# Fitting a minibinder to a winged helix-turn-helix regulator

A lone tyrosine, set in a loop beside a glutamate and an aspartate, is the only aromatic residue in the patch of protein we will look at. It belongs to our target, a winged helix-turn-helix transcriptional regulator from Alphaproteobacteria, or possibly one domain of it.

Here is the target: MIRSPASGSVLILSALAERPYRFGELRRDIGDISQRMLTQTLRDLQADGRIERTVFPITPPSVEYKLSLLGHRLLVPLSAMVDWAFAHFPEIDKARAEFRKAA

And here is the starting design, a helical minibinder of 79 residues: SQAIRSIERYLEVLKMPGLSPEERREISELIAGFYMRLVRRGEAPPGLKEEILSRMSPEERRAFLRMVREIQEFLRRNQ

The predicted pose of the binder on its target:
């Protein structure tokens, strides 16, 4: 296998489905994962286009990982993508809350 | 917690009509990911695994349990 195990990917993706993370935050959240394996799993997910790595130009530089738009779509059915969009845009989230009350 | 809310959300997604078998497997595996992160943090309420399984089909249960086992092995090997 040239790629990281699916089990490692599922762990990382489940964390990132909730919010963006820094590397150390991911290690702490997952626990018992080596830096080498976490680095490799993140690289594989990035190469698949499922996550994005962002460097913020502060001192010292801050690096953050998050699901790409493709990563969100591959993890969740269409209806769950609608929920994701509502969580990301406060004005849309208000409309979602009203829709759920009507249902 | 956020992970518990995520588990509830994806268990509801499994009720949606028209999901392919692959989509059902992937959602079941994602639920295993949320579950295992709670377990590793010591935040899984008693009975959570049983509640999750009770809301799954036999195929979804198999996918969930297999992924839980694979995550445990992954973490054991990659410490």
């Amino acid at each position: 296998m040239i790629r990281s195990p699916a089990s490692g990917s599922v762990l990382i993706l489940s964390a990132l489905a909730e919010r963006p993370y820094r590397f150390g935050e991911l290690r702490r959240d997952i626990g018992d994962i080596s830096q080498r394996m976490l680095t490799q799993t993140l690289r594989d997910l990035q190469a698949d286009g499922r996550i994005e790595r962002t460097v913020f130009p502060i001192t010292p530089p801050s690096v953050e990982y998050k699901l790409s738009l493709l990563g969100h779509r591959l993890l969740v059915p269409l209806s769950a993508m609608v929920d994701w969009a509502f969580a990301h845009f406060p004005e849309i989230d208000k409309a979602r809350a009203e829709f759920r009350k009507a249902a | 917690s956020q992970a518990i809310r995520s588990i509830e959300r994806y268990l509801e997604v499994l009720k949606m009509p028209g999901l392919s078998p692959e989509e059902r497997r992937e959602i079941s595996e994602l639920i295993a990911g949320f579950y295992m992160r709670l377990v590793r943090r010591g935040e899984a309420p008693p009975g959570l695994k049983e509640e999750i399984l009770s809301r799954m089909s036999p195929e979804e249960r198999r996918a969930f349990l297999r992924m839980v086992r694979e995550i445990q092995e992954f973490l054991r090997r990659n410490q």

Every structure and every change in binding described here came from a computer prediction, and none was measured.

At the outset, the binder's second helix lay across the target's Ser14. From that helix, Arg37 hydrogen-bonded to the target's tyrosine, Tyr21, and formed salt bridges with its acidic neighbours, Glu18 and Asp29. The binder's fourth helix covered the area around the target's Leu11. A script chose the edits, all of them in the binder, and each candidate was built on the best design so far, which I will call the working design.

## 1. p.Arg9Tyr + p.Phe34Leu

In this variant, the predicted interaction with the target was weakened. Arg9, in the binder's first helix, had formed a salt bridge with the target's Asp83, whereas the uncharged tyrosine only grazed a nearby hydrophobic patch. In the second helix, the smaller Leu34 kept phenylalanine's contact with the target's Ser14 but no longer reached Glu18. Either loss could have mattered, and we kept the starting design.

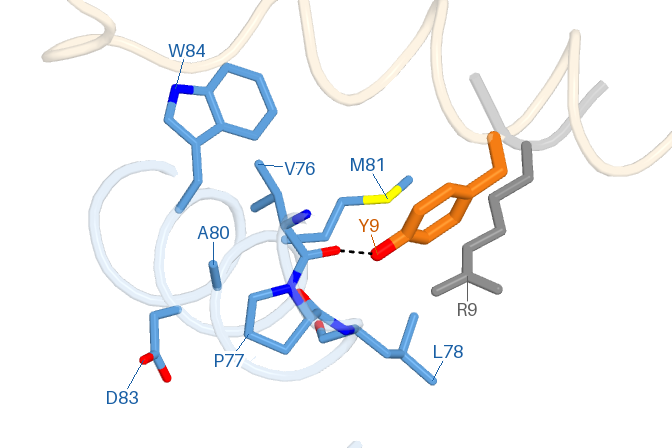
The p.Arg9Tyr edit near the target's Val76, Leu78, Met81 and Asp83, with the old side chain gray, the new one orange and the target's residues blue. In every panel, a dashed line is a polar contact in that particular model; only those that persist from model to model count as bonds in the text.

## 2. p.Ala3Leu + p.Val13Ile

The modelled interaction between the target and this variant was essentially unaffected. Both edits enlarged hydrophobic side chains in the binder's first helix. The backbone of Ala3 had hydrogen-bonded to the target's Glu18, which leucine merely brushed, and position 13 had no lasting contact either way. The extra bulk apparently found nothing useful to fill, and neither edit was kept.

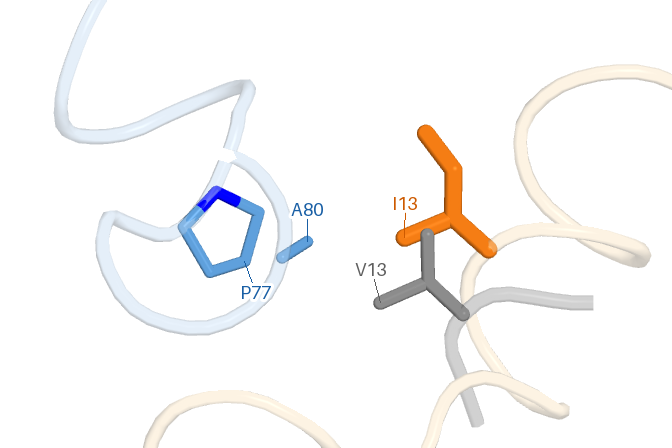
The p.Val13Ile edit, with the target's Pro77 and Ala80.

## 3. p.Phe34Trp + p.Arg40Gly

By the model's reckoning, this candidate was a weaker binder than the working design. Tryptophan, whose ring carries a hydrogen-bond donor, added bonds to the target's Glu18 and the backbone of Ser14. Further along the second helix, though, glycine erased Arg40's salt bridge with the target's Asp32. Glycine also tends to destabilize helices, so its cost may have outweighed any gain, although the tryptophan could have been a burden too.

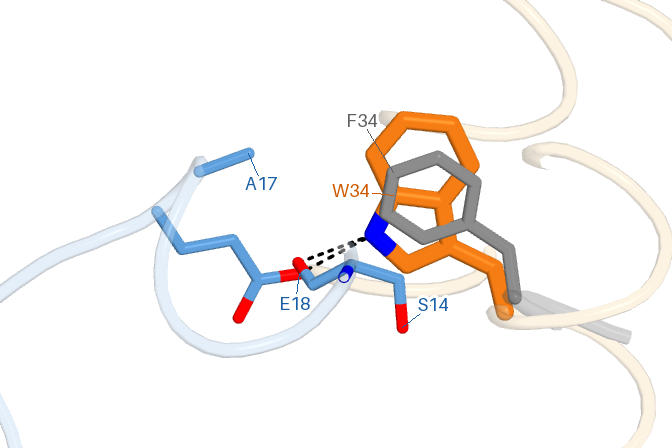
The p.Phe34Trp edit beside the target's Ser14, Ala17 and Glu18.

## 4. p.Glu29Lys + p.Leu75Phe

With these edits, predicted binding was preserved. The charge reversal at the binder's position 29 fell at the edge of the interface, where both residues just skimmed the target's Val10. In the fourth helix, Phe75 kept leucine's contact with the target's Leu11 and extended to its Ile30 and Asp32. Meanwhile the binder's Leu30 lost touch with the target's Leu75. With no net gain, the working design stood.

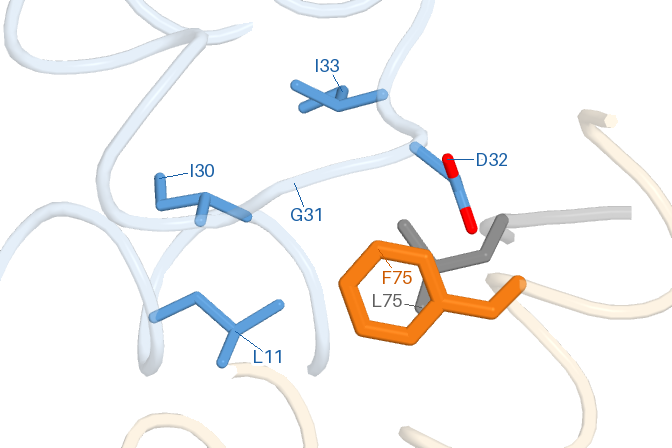
The p.Leu75Phe edit near the target's Leu11 and its loop around Asp32.

## 5. p.Ala3Gly + p.Gln79Phe

The computed interaction came through about the same. Glycine gave up the backbone hydrogen bond from the binder's position 3 to the target's Glu18, as leucine had, which again suggested that this bond was dispensable. At the binder's far end, phenylalanine rested against the target's Asp32 much as glutamine had. An aromatic ring has little to offer a carboxylate, and we moved on without either edit.

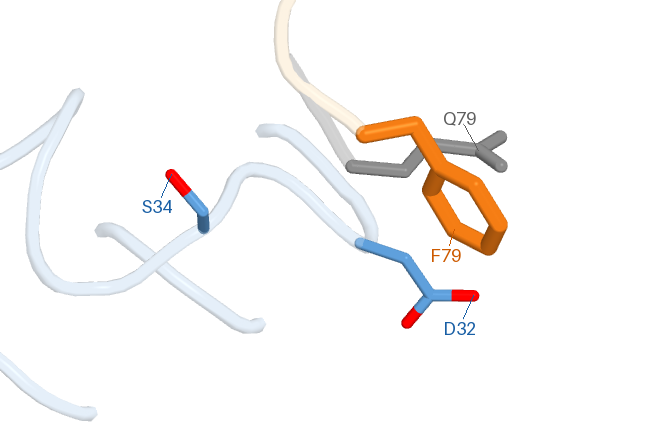
The p.Gln79Phe edit beside the target's Asp32 and Ser34.

## 6. p.Arg9Ser + p.Gln79Leu

The model judged this variant a weaker binder than the working design. Serine, short and neutral, could not replace Arg9's salt bridge to the target's Asp83, while the binder's Leu79 kept the contact with the target's Asp32. Both candidates lacking Arg9 had now fallen behind, so I would suspect the lost bridge, though neither tested it alone.

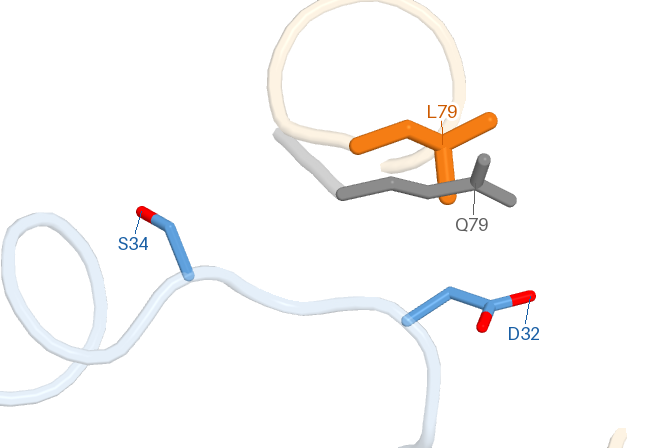
The p.Gln79Leu edit beside the target's Asp32 and Ser34.

## 7. p.Met16Ser + p.Glu29Gln

In this variant, the predicted interaction was strengthened. Position 16, in the loop after the binder's first helix, had no stable target contact as methionine or serine, and position 29 still only skimmed the target's Val10. Elsewhere, the binder's Glu70 gained a backbone hydrogen bond with the target's Ser7. These contacts explain little, though removing a negative charge might suit a site with several acidic residues. Both edits entered the working design.

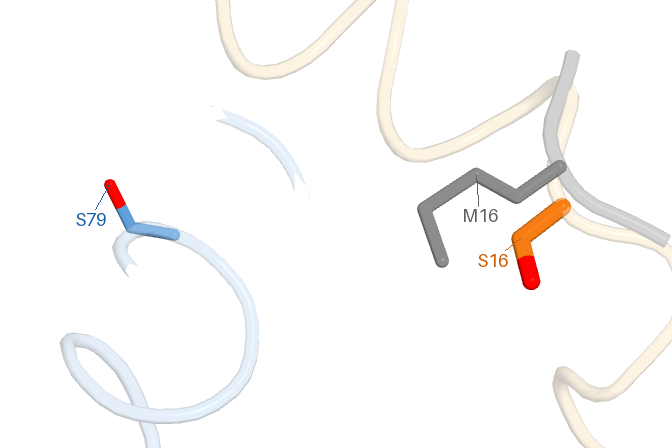
The p.Met16Ser edit, with the target's Ser79.

## 8. p.Gln2His + p.Met36Tyr

The modelled interaction was largely unaffected by this pair. Near the binder's amino terminus, histidine leaned on the target's Glu18 as glutamine had. In the second helix, Tyr36 came no closer to engaging the target's Leu11 than methionine. The binder's Arg40 gained a hydrogen bond to the target's backbone while its Glu70 lost the one to Ser7, and the working design stayed put.

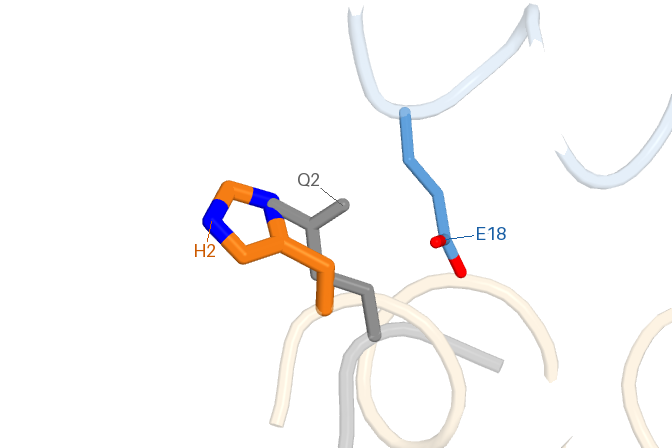
The p.Gln2His edit next to the target's Glu18.

## 9. p.Leu75Phe + p.Gln79Asn

By the model's estimate, this candidate bound more weakly than the working design. The binder's Phe75 again spread from the target's Leu11 to its Ile30 and Asp32. The shorter Asn79 lost a faint contact with the target's Ser34, and the binder's neighbouring Asn78 lost its backbone hydrogen bond to that serine. The binder's tail may have been less well seated, but we cannot assign that to one edit.

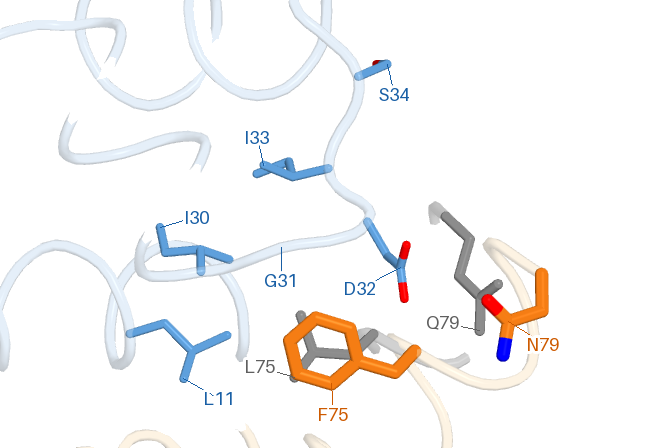
The p.Leu75Phe + p.Gln79Asn edits, with the target's Leu11 and its stretch from Ile30 to Ser34.

## 10. p.Gln2Arg + p.Phe34Trp

Here the predicted interaction was greatly weakened. Arginine looks like a natural partner for the target's Glu18, yet at position 2 it made less contact than glutamine had. Trp34 again hydrogen-bonded to the target's Glu18 and Ser14, but the binder's Arg37 lost its own bond to the Ser14 backbone. Perhaps the larger ring competed with that arginine. New hydrogen bonds, you see, do not guarantee a better prediction.

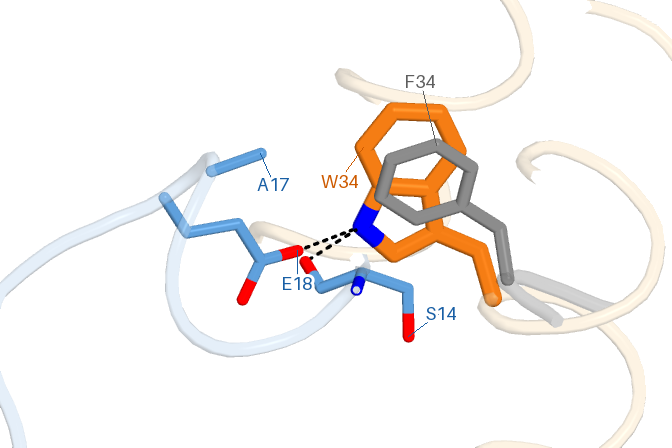
The p.Phe34Trp edit, with the target's Ser14, Ala17 and Glu18.

## 11. p.Leu30Ile + p.Leu75Trp

The computed interaction with the target benefited from this pair. The binder's Ile30 kept leucine's contacts with the target's Ser14 and Leu75 and added Leu13. Trp75 still covered the target's Leu11, but also reached Asp32 and hydrogen-bonded to the backbone of its Ile30 and Gly31. Tryptophan offers both a broad nonpolar face and a donor, which phenylalanine lacks, and that plausibly suits a spot where a leucine adjoins an exposed loop.

The binder's Glu26 also gained a salt bridge with the target's Arg50, although backbone bonds to the target's Ser7 and Ser34 disappeared. The edits share the credit, and both were carried forward.

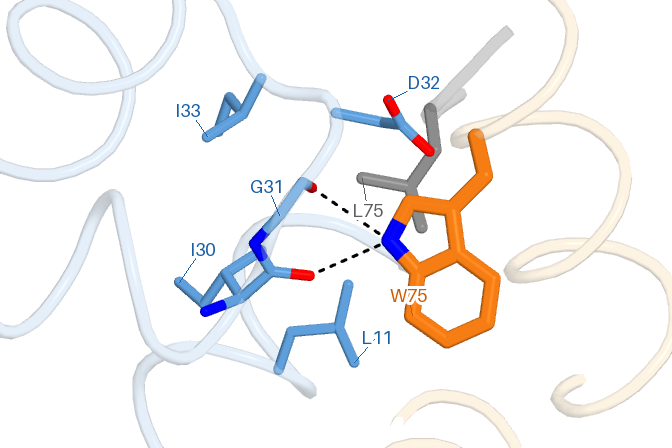
The p.Leu75Trp edit, with the target's Leu11 and its stretch from Ile30 to Ile33.

## 12. p.Phe34Leu + p.Arg37Phe

The model rated this variant a far weaker binder than the working design. The binder's Leu34 retained the contacts with the target's Ser14 and Glu18. Phe37 filled arginine's place against the target's Leu11, Ser14 and Ala15, but could supply neither the hydrogen bonds to Ser14 nor the salt bridges to Glu18 and Asp29. Losing that polar network was the likeliest cause.

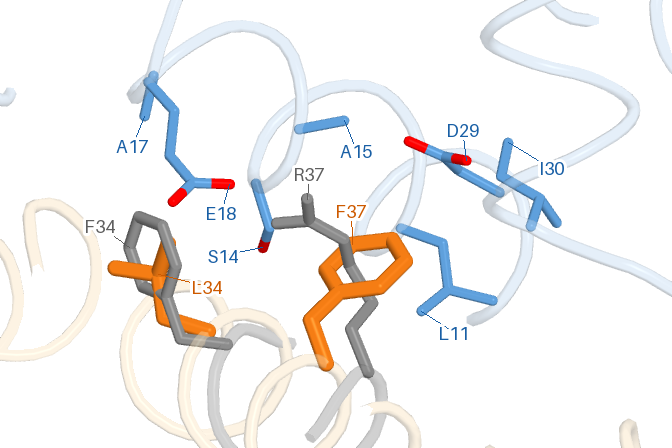
The p.Phe34Leu + p.Arg37Phe edits among the target's Leu11, Ser14, Glu18 and Asp29.

## 13. p.Arg40Leu + p.Asn78Tyr

In this candidate, predicted binding was sharply weakened. Leu40 abandoned arginine's salt bridge with the target's Asp32 and settled against Leu11, which the binder's Trp75 ceased to touch. Tyr78 improved on asparagine's faint contacts, meeting the target's Met37 and forming a backbone bond with Ser34. As with glycine earlier, removing the charge at position 40 accompanied a decline, and here the leucine may also have displaced the tryptophan.

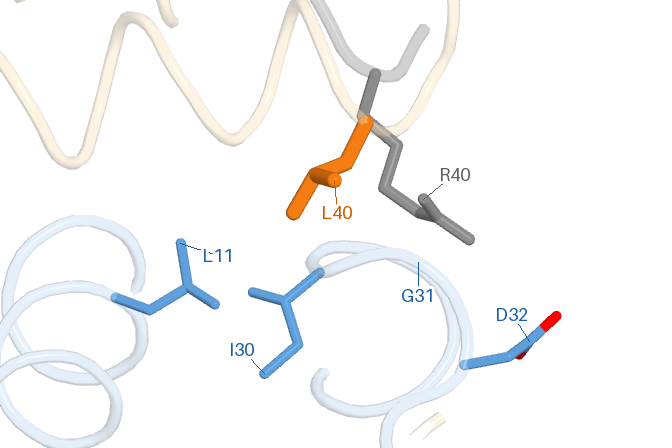
The p.Arg40Leu edit near the target's Leu11, Gly31 and Asp32.

## 14. p.Gln29Glu + p.Asn78Ala

The modelled interaction was about unchanged. Restoring the binder's Glu29 left its glancing contact with the target's Val10 intact, and Ala78 brushed the target's Asp32 and Ile33 much as asparagine had. Neither edit was kept. The result did hint that candidate 7 had owed more to its serine than to the removal of a charge.

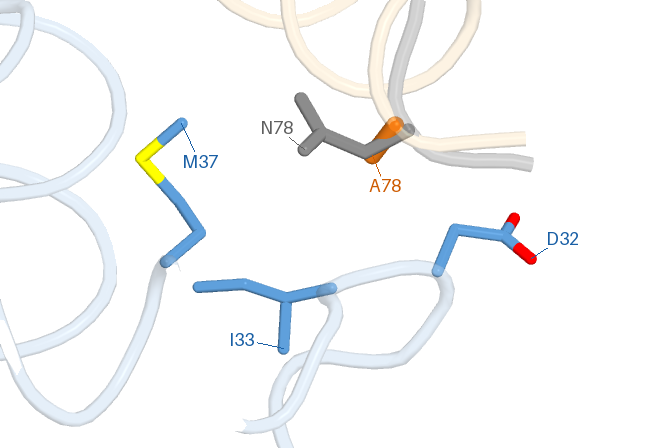
The p.Asn78Ala edit near the target's Asp32, Ile33 and Met37.

## 15. p.Ser16Gln + p.Phe34Leu

By the model's reckoning, this was a weaker binder than the working design. The binder's Ser16 had by now settled against the target's Ala80 and Asp83, hydrogen-bonding to the latter, and the longer glutamine lost those contacts. Leu34 still met the target's Ser14 and Glu18, though the binder's Arg37 lost a bond to Ser14. A small polar residue seemed to suit the loop, but the leucine may have contributed to the decline.

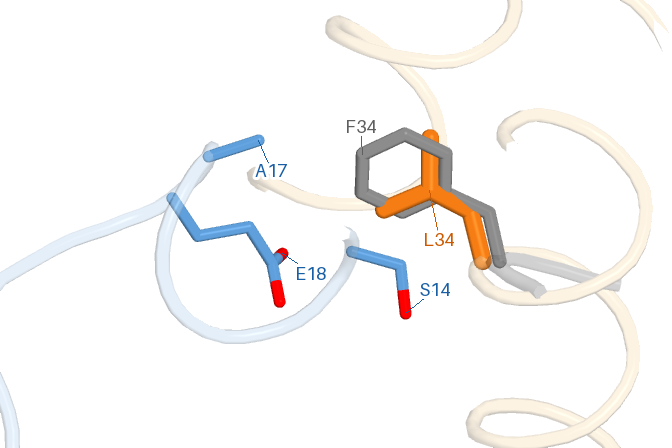
The p.Phe34Leu edit beside the target's Ser14, Ala17 and Glu18.

## 16. p.Ile27Trp + p.Glu70Ala

With this pair, the predicted interaction was severely weakened. In the binder's second helix, Trp27 kept isoleucine's contact with the target's Pro77 and added a hydrogen bond to the backbone of Leu74. However, the binder's Glu23 came away from Pro77, and its Ser16 from Ala80 and Asp83. Position 70 had only slight contact before and after, so I suspect the bulky ring pried this end of the interface apart.

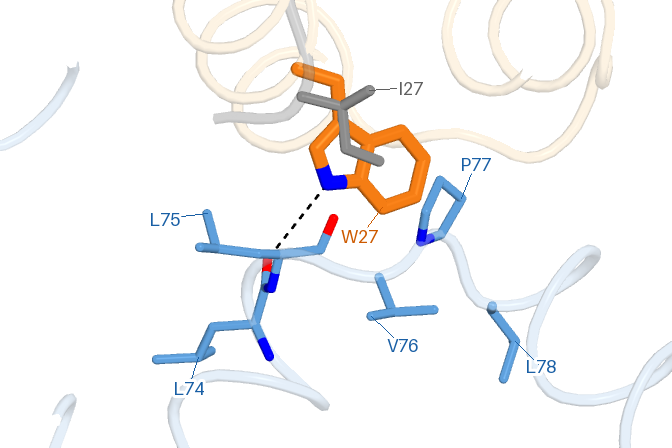
The p.Ile27Trp edit beside the target's stretch from Leu74 to Leu78.

## 17. p.Glu26Gln + p.Arg37Glu

The computed interaction suffered badly. The model could not place this variant on the target with confidence, so we have only the old contacts to reason from. Gln26 removed the charge that had paired with the target's Arg50. Glu37 put a negative charge where arginine had bridged the target's Glu18 and Asp29, and repulsion there was probably the greater problem.

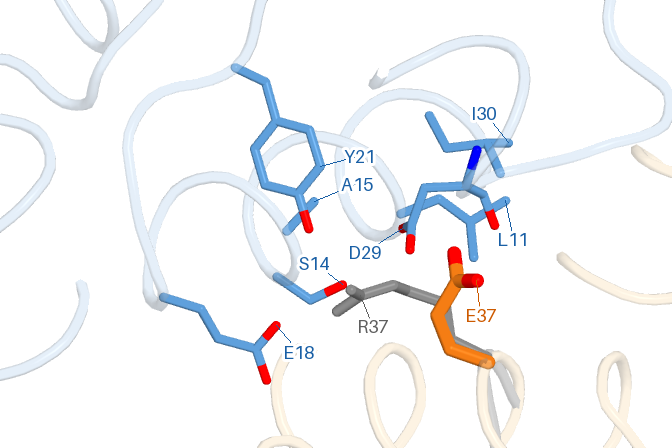
The p.Arg37Glu edit, laid onto the earlier design's pose, near the target's Ser14, Glu18, Tyr21 and Asp29.

## 18. p.Arg40Lys + p.Gln72Glu

The model judged this variant a stronger binder than the working design. The binder's Lys40 kept arginine's contact with the target's Gly31 and its salt bridge with Asp32, preserving the charge that glycine and leucine had removed. Position 72, in the fourth helix, made no lasting target contact either way. The contacts did not explain the gain, and both edits were adopted.

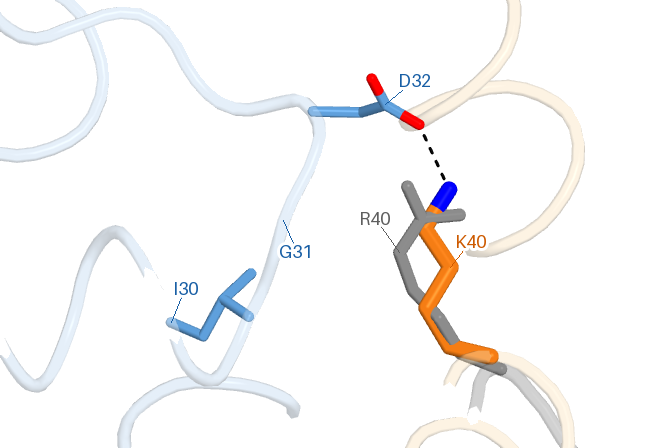
The p.Arg40Lys edit beside the target's Ile30, Gly31 and Asp32.

## What this target wants

The best design overall was candidate 18, carrying p.Met16Ser + p.Glu29Gln + p.Leu30Ile + p.Arg40Lys + p.Gln72Glu + p.Leu75Trp. Its interface was modelled with confidence, and it was predicted to bind far better than the starting design.

Here is its sequence: SQAIRSIERYLEVLKSPGLSPEERREISQIIAGFYMRLVKRGEAPPGLKEEILSRMSPEERRAFLRMVREIEEFWRRNQ

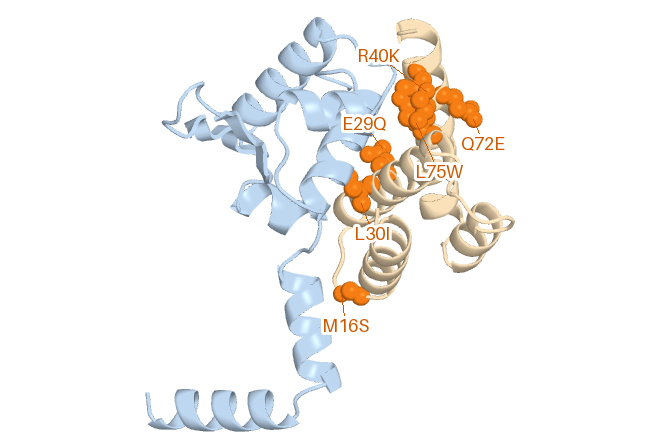
The whole final complex, with the target pale blue, the binder pale orange and the side chains that differ from the start as orange spheres.

Edits always came in pairs, so lessons about single positions remain inferences. Above all, the predictions favored positive charges along the binder's second helix: Arg37 facing the target's Ser14, Glu18 and Asp29, and Lys40 facing Asp32. The binder's Arg41, never edited, also paired with Asp29, and its Glu26 met the target's Arg50.

Around those charges, the predictions favored hydrophobic side chains of the right size: the binder's Ile27 against the target's Pro77, Ile30 against Leu13 and Leu75, and Phe34 against Ser14 and Glu18. In the fourth helix, Met67, Ile71 and Phe74 covered the target's surface from Ala6 to Leu11, and Trp75 combined contact with Leu11 and hydrogen bonding to the adjoining loop. The target's Asp83 seemed to want a polar partner, first the binder's Arg9 and later its small Ser16.

The predictions counted against candidates that removed the positive charge at binder position 37 or 40, put tryptophan at 27, or exchanged Phe34 for leucine or tryptophan. They gave little reason to add bulk at the binder's ends, and favored keeping those charged pairs and close hydrophobic fits intact.